Interviewer: The target is a MerR family transcriptional regulator from Listeria grayi, with this sequence: MQLLLYVAKIEGQSHLKVLKMMNVKEISEMLQICTHTISYYDKEGLFPFIDRDEHGYRNFSEEDVYWVEFIRCMRSTHMPITELRKIAELFEEGRSTKEERRQIFENHRANLLQQKELIDIALRKLNEKFKILDNE

The starting minibinder is: SLKTLEFMIETFADNEDATPEERQALMELMARALERISPEDIAQLRRMVEEILAADPSKRESLRPLEEMLERMEEAARQ

Structure prediction before any mutation:
Amino acid sequence: MQLLLYVAKIEGQSHLKVLKMMNVKEISEMLQICTHTISYYDKEGLFPFIDRDEHGYRNFSEEDVYWVEFIRCMRSTHMPITELRKIAELFEEGRSTKEERRQIFENHRANLLQQKELIDIALRKLNEKFKILDNE
Amino acid sequence: SLKTLEFMIETFADNEDATPEERQALMELMARALERISPEDIAQLRRMVEEILAADPSKRESLRPLEEMLERMEEAARQ
């Protein structure tokens, strides 16, 4: 959602001063992800195919924002960093790894469904507590 | 990067039942990225789409807009 809104804002500018390459600070501002978090993702090997400038700093293209948002989304659902690193490594190897990548994602989906069930149980118990507190 | 475009293409191909709005948004992002890459790299992406279709021909109609966009962008890049 935010990526799409940001992209629409850039398209409204009459001068093509759209940033084609962005540093960590610019990505941080665009996506509202603190620079520490983006730098951590980089340190953990989640950006193996994203370019570096002549000083060794990451140089993100506009489309690379899509990958950063993908990482953010998976992290927001608590996908382990180690699993995301494996996904990035397998994807860099090519399409031959698609089934292995599918299995990793399917495992995460199963974990989320299990957590959703536990959350539902906890919410029911809290609702029972609220009935007592509302008393009476 | 060209690898990120490959990720976006694979995502597009794997999510045929996404909403038209989601599919269009991804197509627009790819189109802007394609303006910055060489016709040779665009041709590589076209070959990737051909490989996807060879493995699963049922995706032809859902991938047609992407195929047409890649063709147009390659032609434009060669001029």

All structures and effects discussed here come from prediction rather than measurement, and real binding may differ.

The first step makes p.Lys3Met and p.Thr4Ile in the binder's first helix. What happens?

Designer: The design comes out far behind in the prediction, with no reliable placement on the target. In the parent, Lys3 lies against the target's Phe49 and Phe91 and hydrogen-bonds to its Glu92 backbone, while Thr4 hydrogen-bonds to its Asp64. Neither replacement side chain can make such bonds, which may explain the loss.

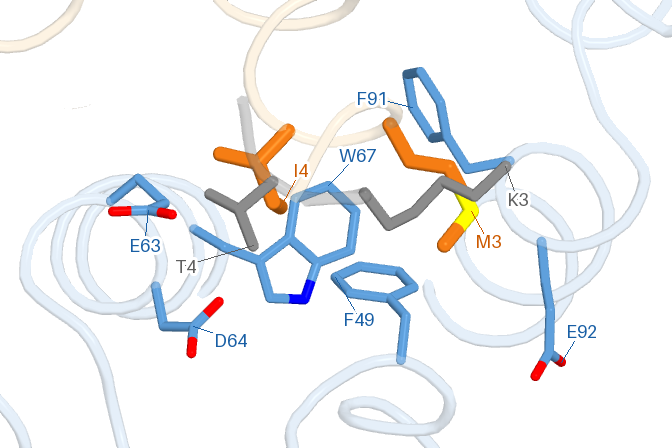
The mutations p.Lys3Met and p.Thr4Ile near target Phe49, Asp64 and Glu92, with old side chains gray, new ones orange and target residues blue. The close-ups each come from a single predicted structure, whose polar contacts are dashed; the text follows the consensus of the predictions, so the two can differ.

Interviewer: What about p.Lys3Val with p.Ile52Leu?

Designer: Predicted binding is much weaker. Val3 keeps the packing but loses the hydrogen bond to target Glu92. In helix 3, Leu52 gives up isoleucine's contact with target Arg95, whose salt bridge shifts from binder Glu10 to Glu51. Either mutation could be responsible.

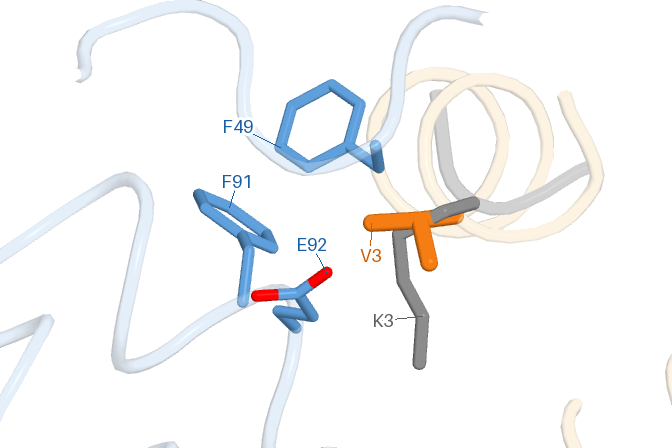
The mutation p.Lys3Val beside target Phe49, Phe91 and Glu92.

Interviewer: And p.Thr4Tyr with p.Arg32Phe?

Designer: That pair falls far behind the parent, and the model cannot dock it confidently. Arg32, in helix 2, forms salt bridges with target Glu11 and Glu62, which phenylalanine cannot do. Tyrosine may also be too bulky for threonine's place by target Asp64.

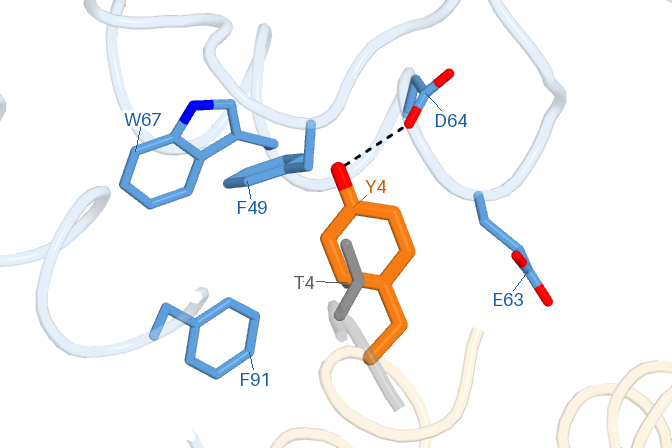
The mutation p.Thr4Tyr near target Glu63, Asp64 and Trp67.

Interviewer: How do p.Leu29Val and p.Arg32Ser fare, both in helix 2?

Designer: They are predicted to bind more weakly. Leu29 rests on target Glu62 and Tyr66, whereas valine only grazes target Ala8. Serine loses arginine's salt bridges. Both replacements seem too short to reach the old partners.

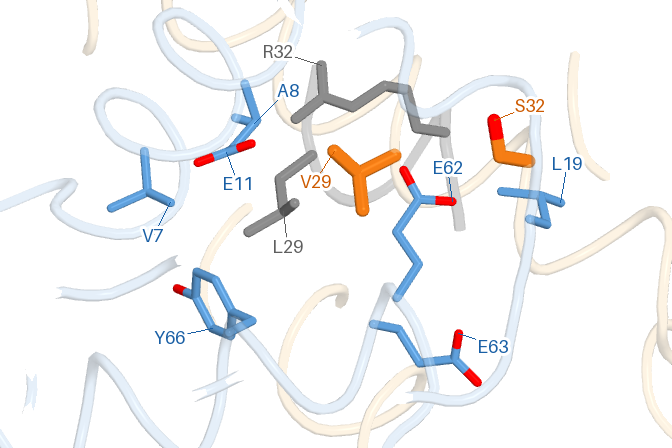
The mutations p.Leu29Val and p.Arg32Ser near target Glu11, Glu62 and Tyr66.

Interviewer: Next is p.Ser1Gly, at the binder's N-terminus, with p.Thr4Met.

Designer: The prediction puts this far behind. Ser1 hydrogen-bonds to target Phe49, Ser61, Glu63 and Asp64, but glycine keeps only a backbone bond to Glu63. Met4 packs against the target without bonding to Asp64, and binder Met8 and Leu26 leave target Tyr66. The lost hydroxyls may have held this end in place.

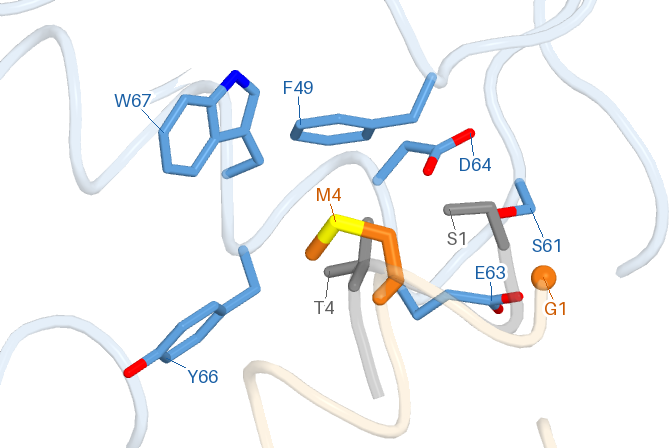
The mutations p.Ser1Gly and p.Thr4Met near target Phe49, Ser61, Glu63 and Asp64.

Interviewer: What follows from p.Leu5Gln and p.Leu29Tyr?

Designer: Much weaker predicted binding, and no trustworthy pose. Leu5, in helix 1, only brushes target Glu63, while Leu29 sits against target Glu62 and Tyr66. A ring might crowd that spot, though glutamine could also contribute.

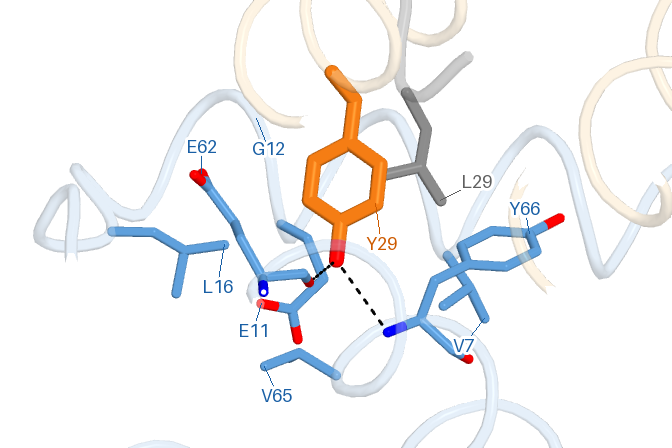
The mutation p.Leu29Tyr near target Val7, Glu62 and Tyr66.

Interviewer: Then p.Thr4Ser with p.Lys59Ala?

Designer: This comes out ahead in the prediction and becomes the parent. Serine retains threonine's hydroxyl, its bond to target Asp64 and its packing on target Glu63. Position 59, in helix 4, has no lasting target contact before or after, so the contacts leave the gain unexplained.

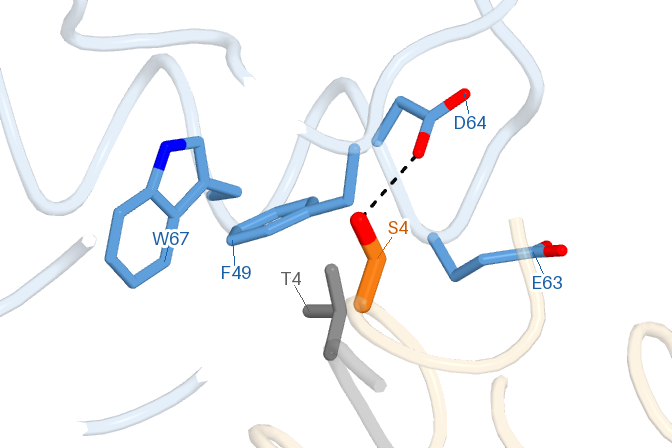
The mutation p.Thr4Ser beside target Glu63 and Asp64.

Interviewer: From there, what do p.Ser4Asn and p.Leu26Ala do?

Designer: They leave the design far behind, without a dependable predicted pose. Asparagine is polar but may not reproduce serine's bond to target Asp64. Alanine removes most of the helix 2 side chain that covers target Leu4 and Tyr66.

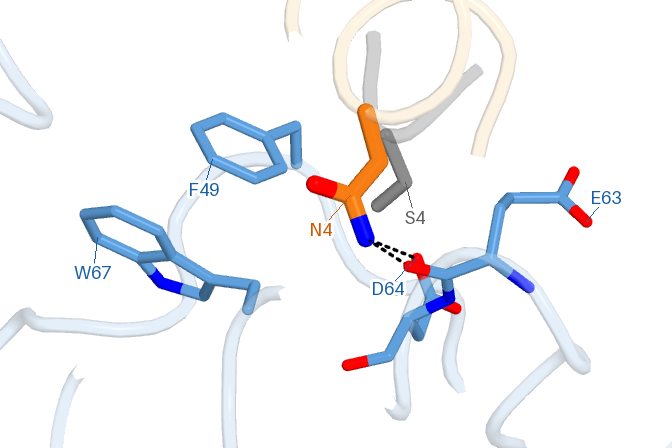
The mutation p.Ser4Asn near target Glu63 and Asp64.

Interviewer: And p.Leu29Asn alone?

Designer: It is predicted to bind more weakly. Residue 29 trades its packing on target Glu62 for target Ala8. A shorter, polar side chain probably fills this space less well than leucine.

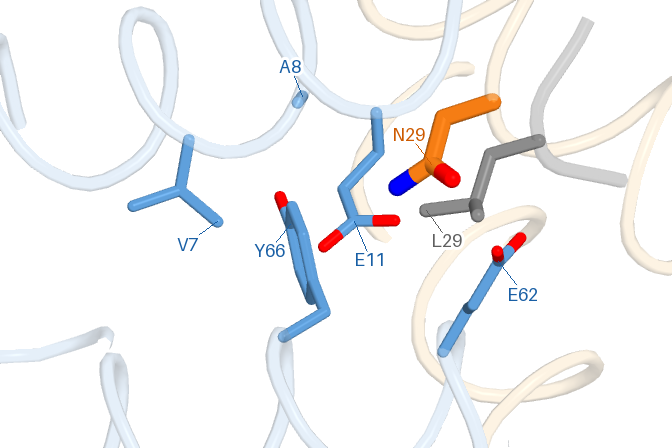
The mutation p.Leu29Asn near target Ala8, Glu62 and Tyr66.

Interviewer: What about p.Glu10Asp, in helix 1?

Designer: Aspartate comes out behind in the prediction. It keeps the salt bridges to target Arg95 and Arg101 but no longer packs on target Lys98, which also loses its salt bridge with binder Asp14. With charge unchanged, glutamate's extra length appears to matter.

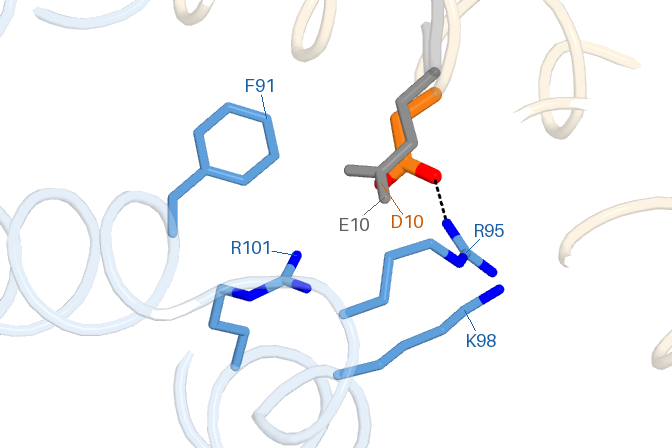
The mutation p.Glu10Asp among target Arg95, Lys98 and Arg101.

Interviewer: How does p.Glu28Ile do, in helix 2?

Designer: Tighter binding is predicted, so it is carried forward. Glu28 has no stable contact in the parent, and in the starting design it lies near the like-charged target Glu11. Isoleucine packs on target Val7. Binder Leu29 also gains target Leu3 and Val7, and Arg32 gains target Ile10, although Ala33 leaves target Glu63. Helix 2 seems to settle onto a hydrophobic patch.

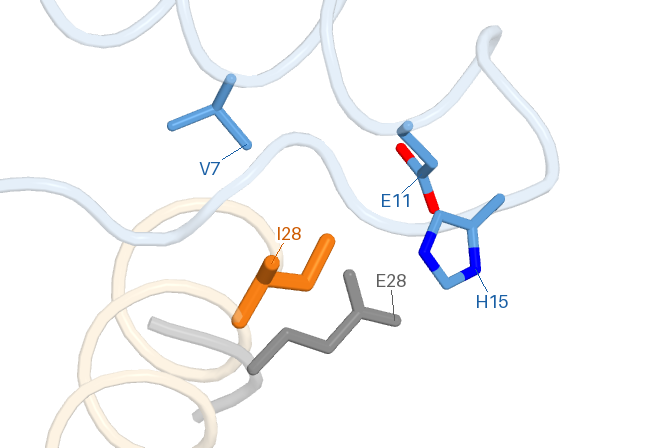
The mutation p.Glu28Ile near target Val7 and Glu11.

Interviewer: Now p.Phe7Tyr, in helix 1, with p.Leu29Phe?

Designer: The model places them far behind the parent. Tyr7 keeps phenylalanine's contacts with target Tyr66, Trp67, Phe70 and Phe91, though its hydroxyl may be costly to bury. Phe29 leaves target Leu3 and Val7 for Ile10 and Glu63, and binder Ile28 loses Val7 too. The larger residue may displace helix 2.

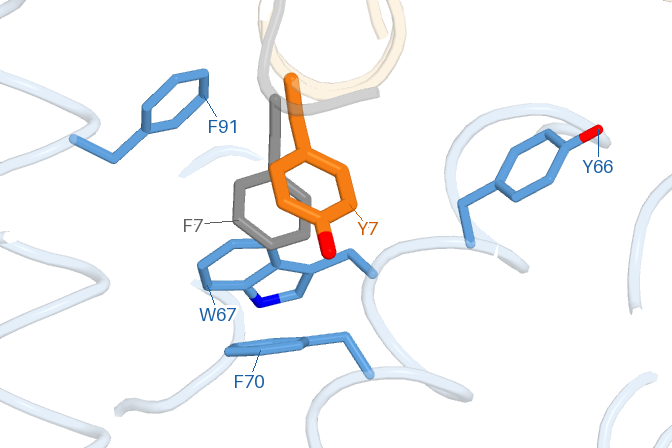
The mutation p.Phe7Tyr among target Tyr66, Trp67, Phe70 and Phe91.

Interviewer: What of p.Leu5Phe with p.Glu10Arg?

Designer: Predicted binding is far weaker, and the pose is uncertain. Leu5 hardly meets the target, but Glu10 pairs with target Arg95 and Arg101. Reversing its charge would plausibly turn attraction into repulsion.

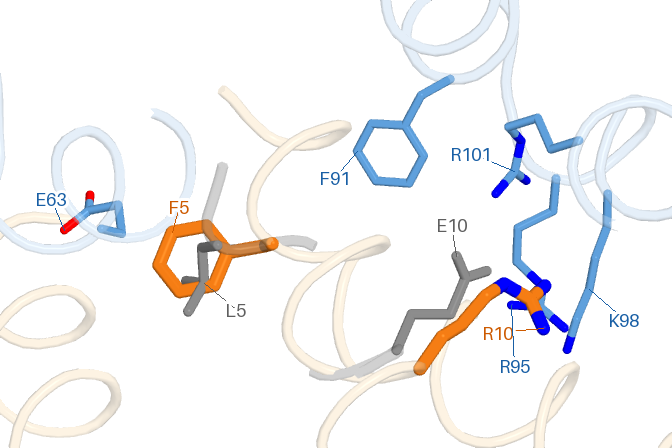
The mutations p.Leu5Phe and p.Glu10Arg, overlaid on the parent's pose, near target Glu63, Arg95 and Arg101.

Interviewer: And p.Phe7Ile with p.Arg32Val?

Designer: These finish far behind in the prediction. Ile7 keeps target Trp67 and Phe91 and gains Phe49, but loses Tyr66 and Phe70, suggesting it cannot span the aromatic cluster. Val32 loses the salt bridge to target Glu62 and the packing on target Ile10.

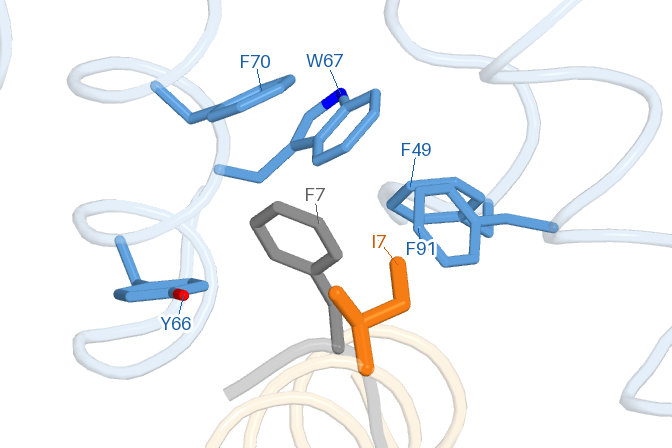
The mutation p.Phe7Ile among target Phe49, Tyr66, Trp67, Phe70 and Phe91.

Interviewer: What happens with p.Glu6Lys and p.Glu51Leu?

Designer: The design is predicted to bind much more weakly, with no convincing docked arrangement. Glu6, in helix 1, only skims target Phe91, while Glu51, in helix 3, forms a salt bridge with target Arg95 in this parent. Both mutations remove negative charge, which may suit this basic region poorly.

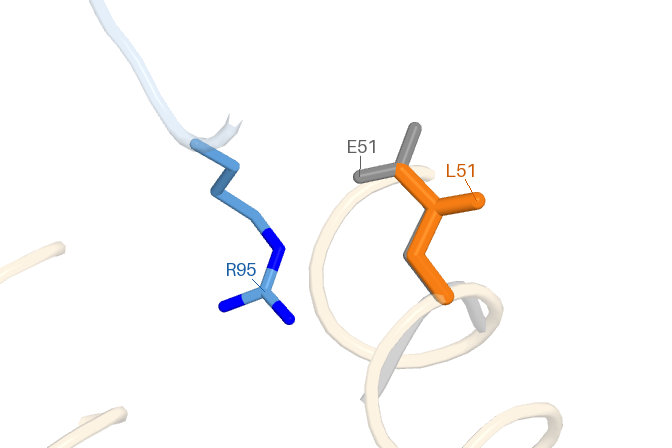
The mutation p.Glu51Leu, overlaid on the parent's pose, beside target Arg95.

Interviewer: And p.Phe12Ala with p.Met48Tyr?

Designer: This pair comes out ahead in the prediction and is kept. Position 12, in helix 1, has no consistent target contact either way. Tyr48, in helix 3, packs on target Arg95 as methionine does, while binder Ser1 loses its backbone bond to target Glu63. An aromatic ring can stack against arginine, but neither mutation can be credited alone.

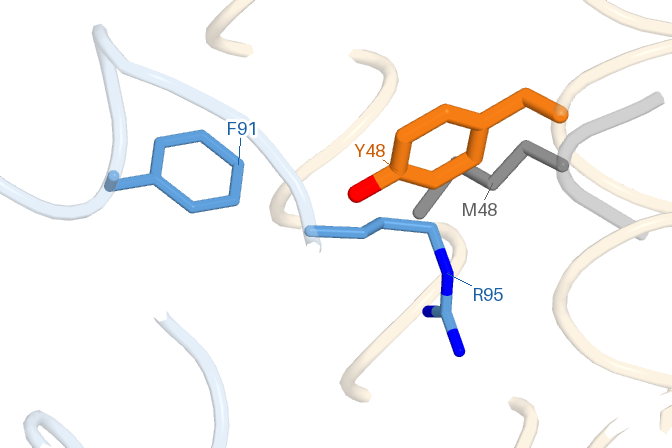
The mutation p.Met48Tyr near target Phe91 and Arg95.

Interviewer: Which design is best overall?

Designer: That last one, carrying p.Thr4Ser, p.Phe12Ala, p.Glu28Ile, p.Met48Tyr and p.Lys59Ala. It is predicted to bind far more tightly than the start, with a confidently modelled interface. Its sequence is: SLKSLEFMIETAADNEDATPEERQALMILMARALERISPEDIAQLRRYVEEILAADPSARESLRPLEEMLERMEEAARQ

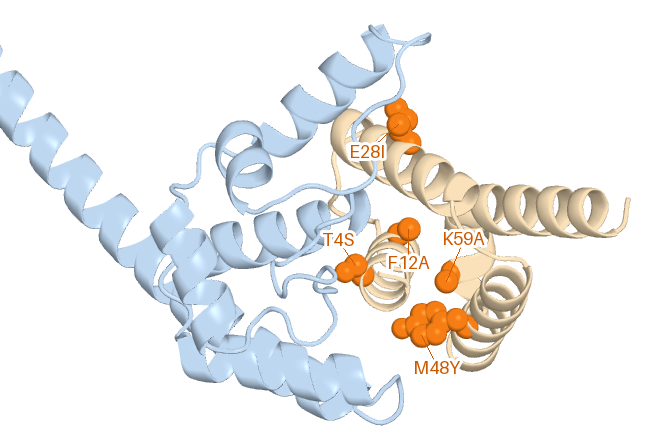
The final complex, with the target pale blue, the binder pale orange and side chains that differ from the start as orange spheres.

Interviewer: What does this target want from a binder?

Designer: On helix 1, the predictions favor small hydroxyl side chains at positions 1 and 4 for target Asp64, lysine at 3 along target Phe49 and Phe91, and phenylalanine at 7 in the aromatic cluster. Glutamate suits position 10, facing target Arg95 and Arg101.

On helix 2, they favor hydrophobic Leu26, Ile28 and Leu29 against target Tyr66, Val7 and Leu3, with Arg32 and Arg36 meeting target Glu62 and Glu63. On helix 3, the best design sets Tyr48 and Ile52 against target Arg95.

They argue against larger residues at 4, short or aromatic ones at 29, shortening or reversing the acid at 10, and losing arginine at 32. The evidence is clearest for positions 10, 28 and 29, which are each mutated alone. The rest is inferred from paired mutations or modelled contacts.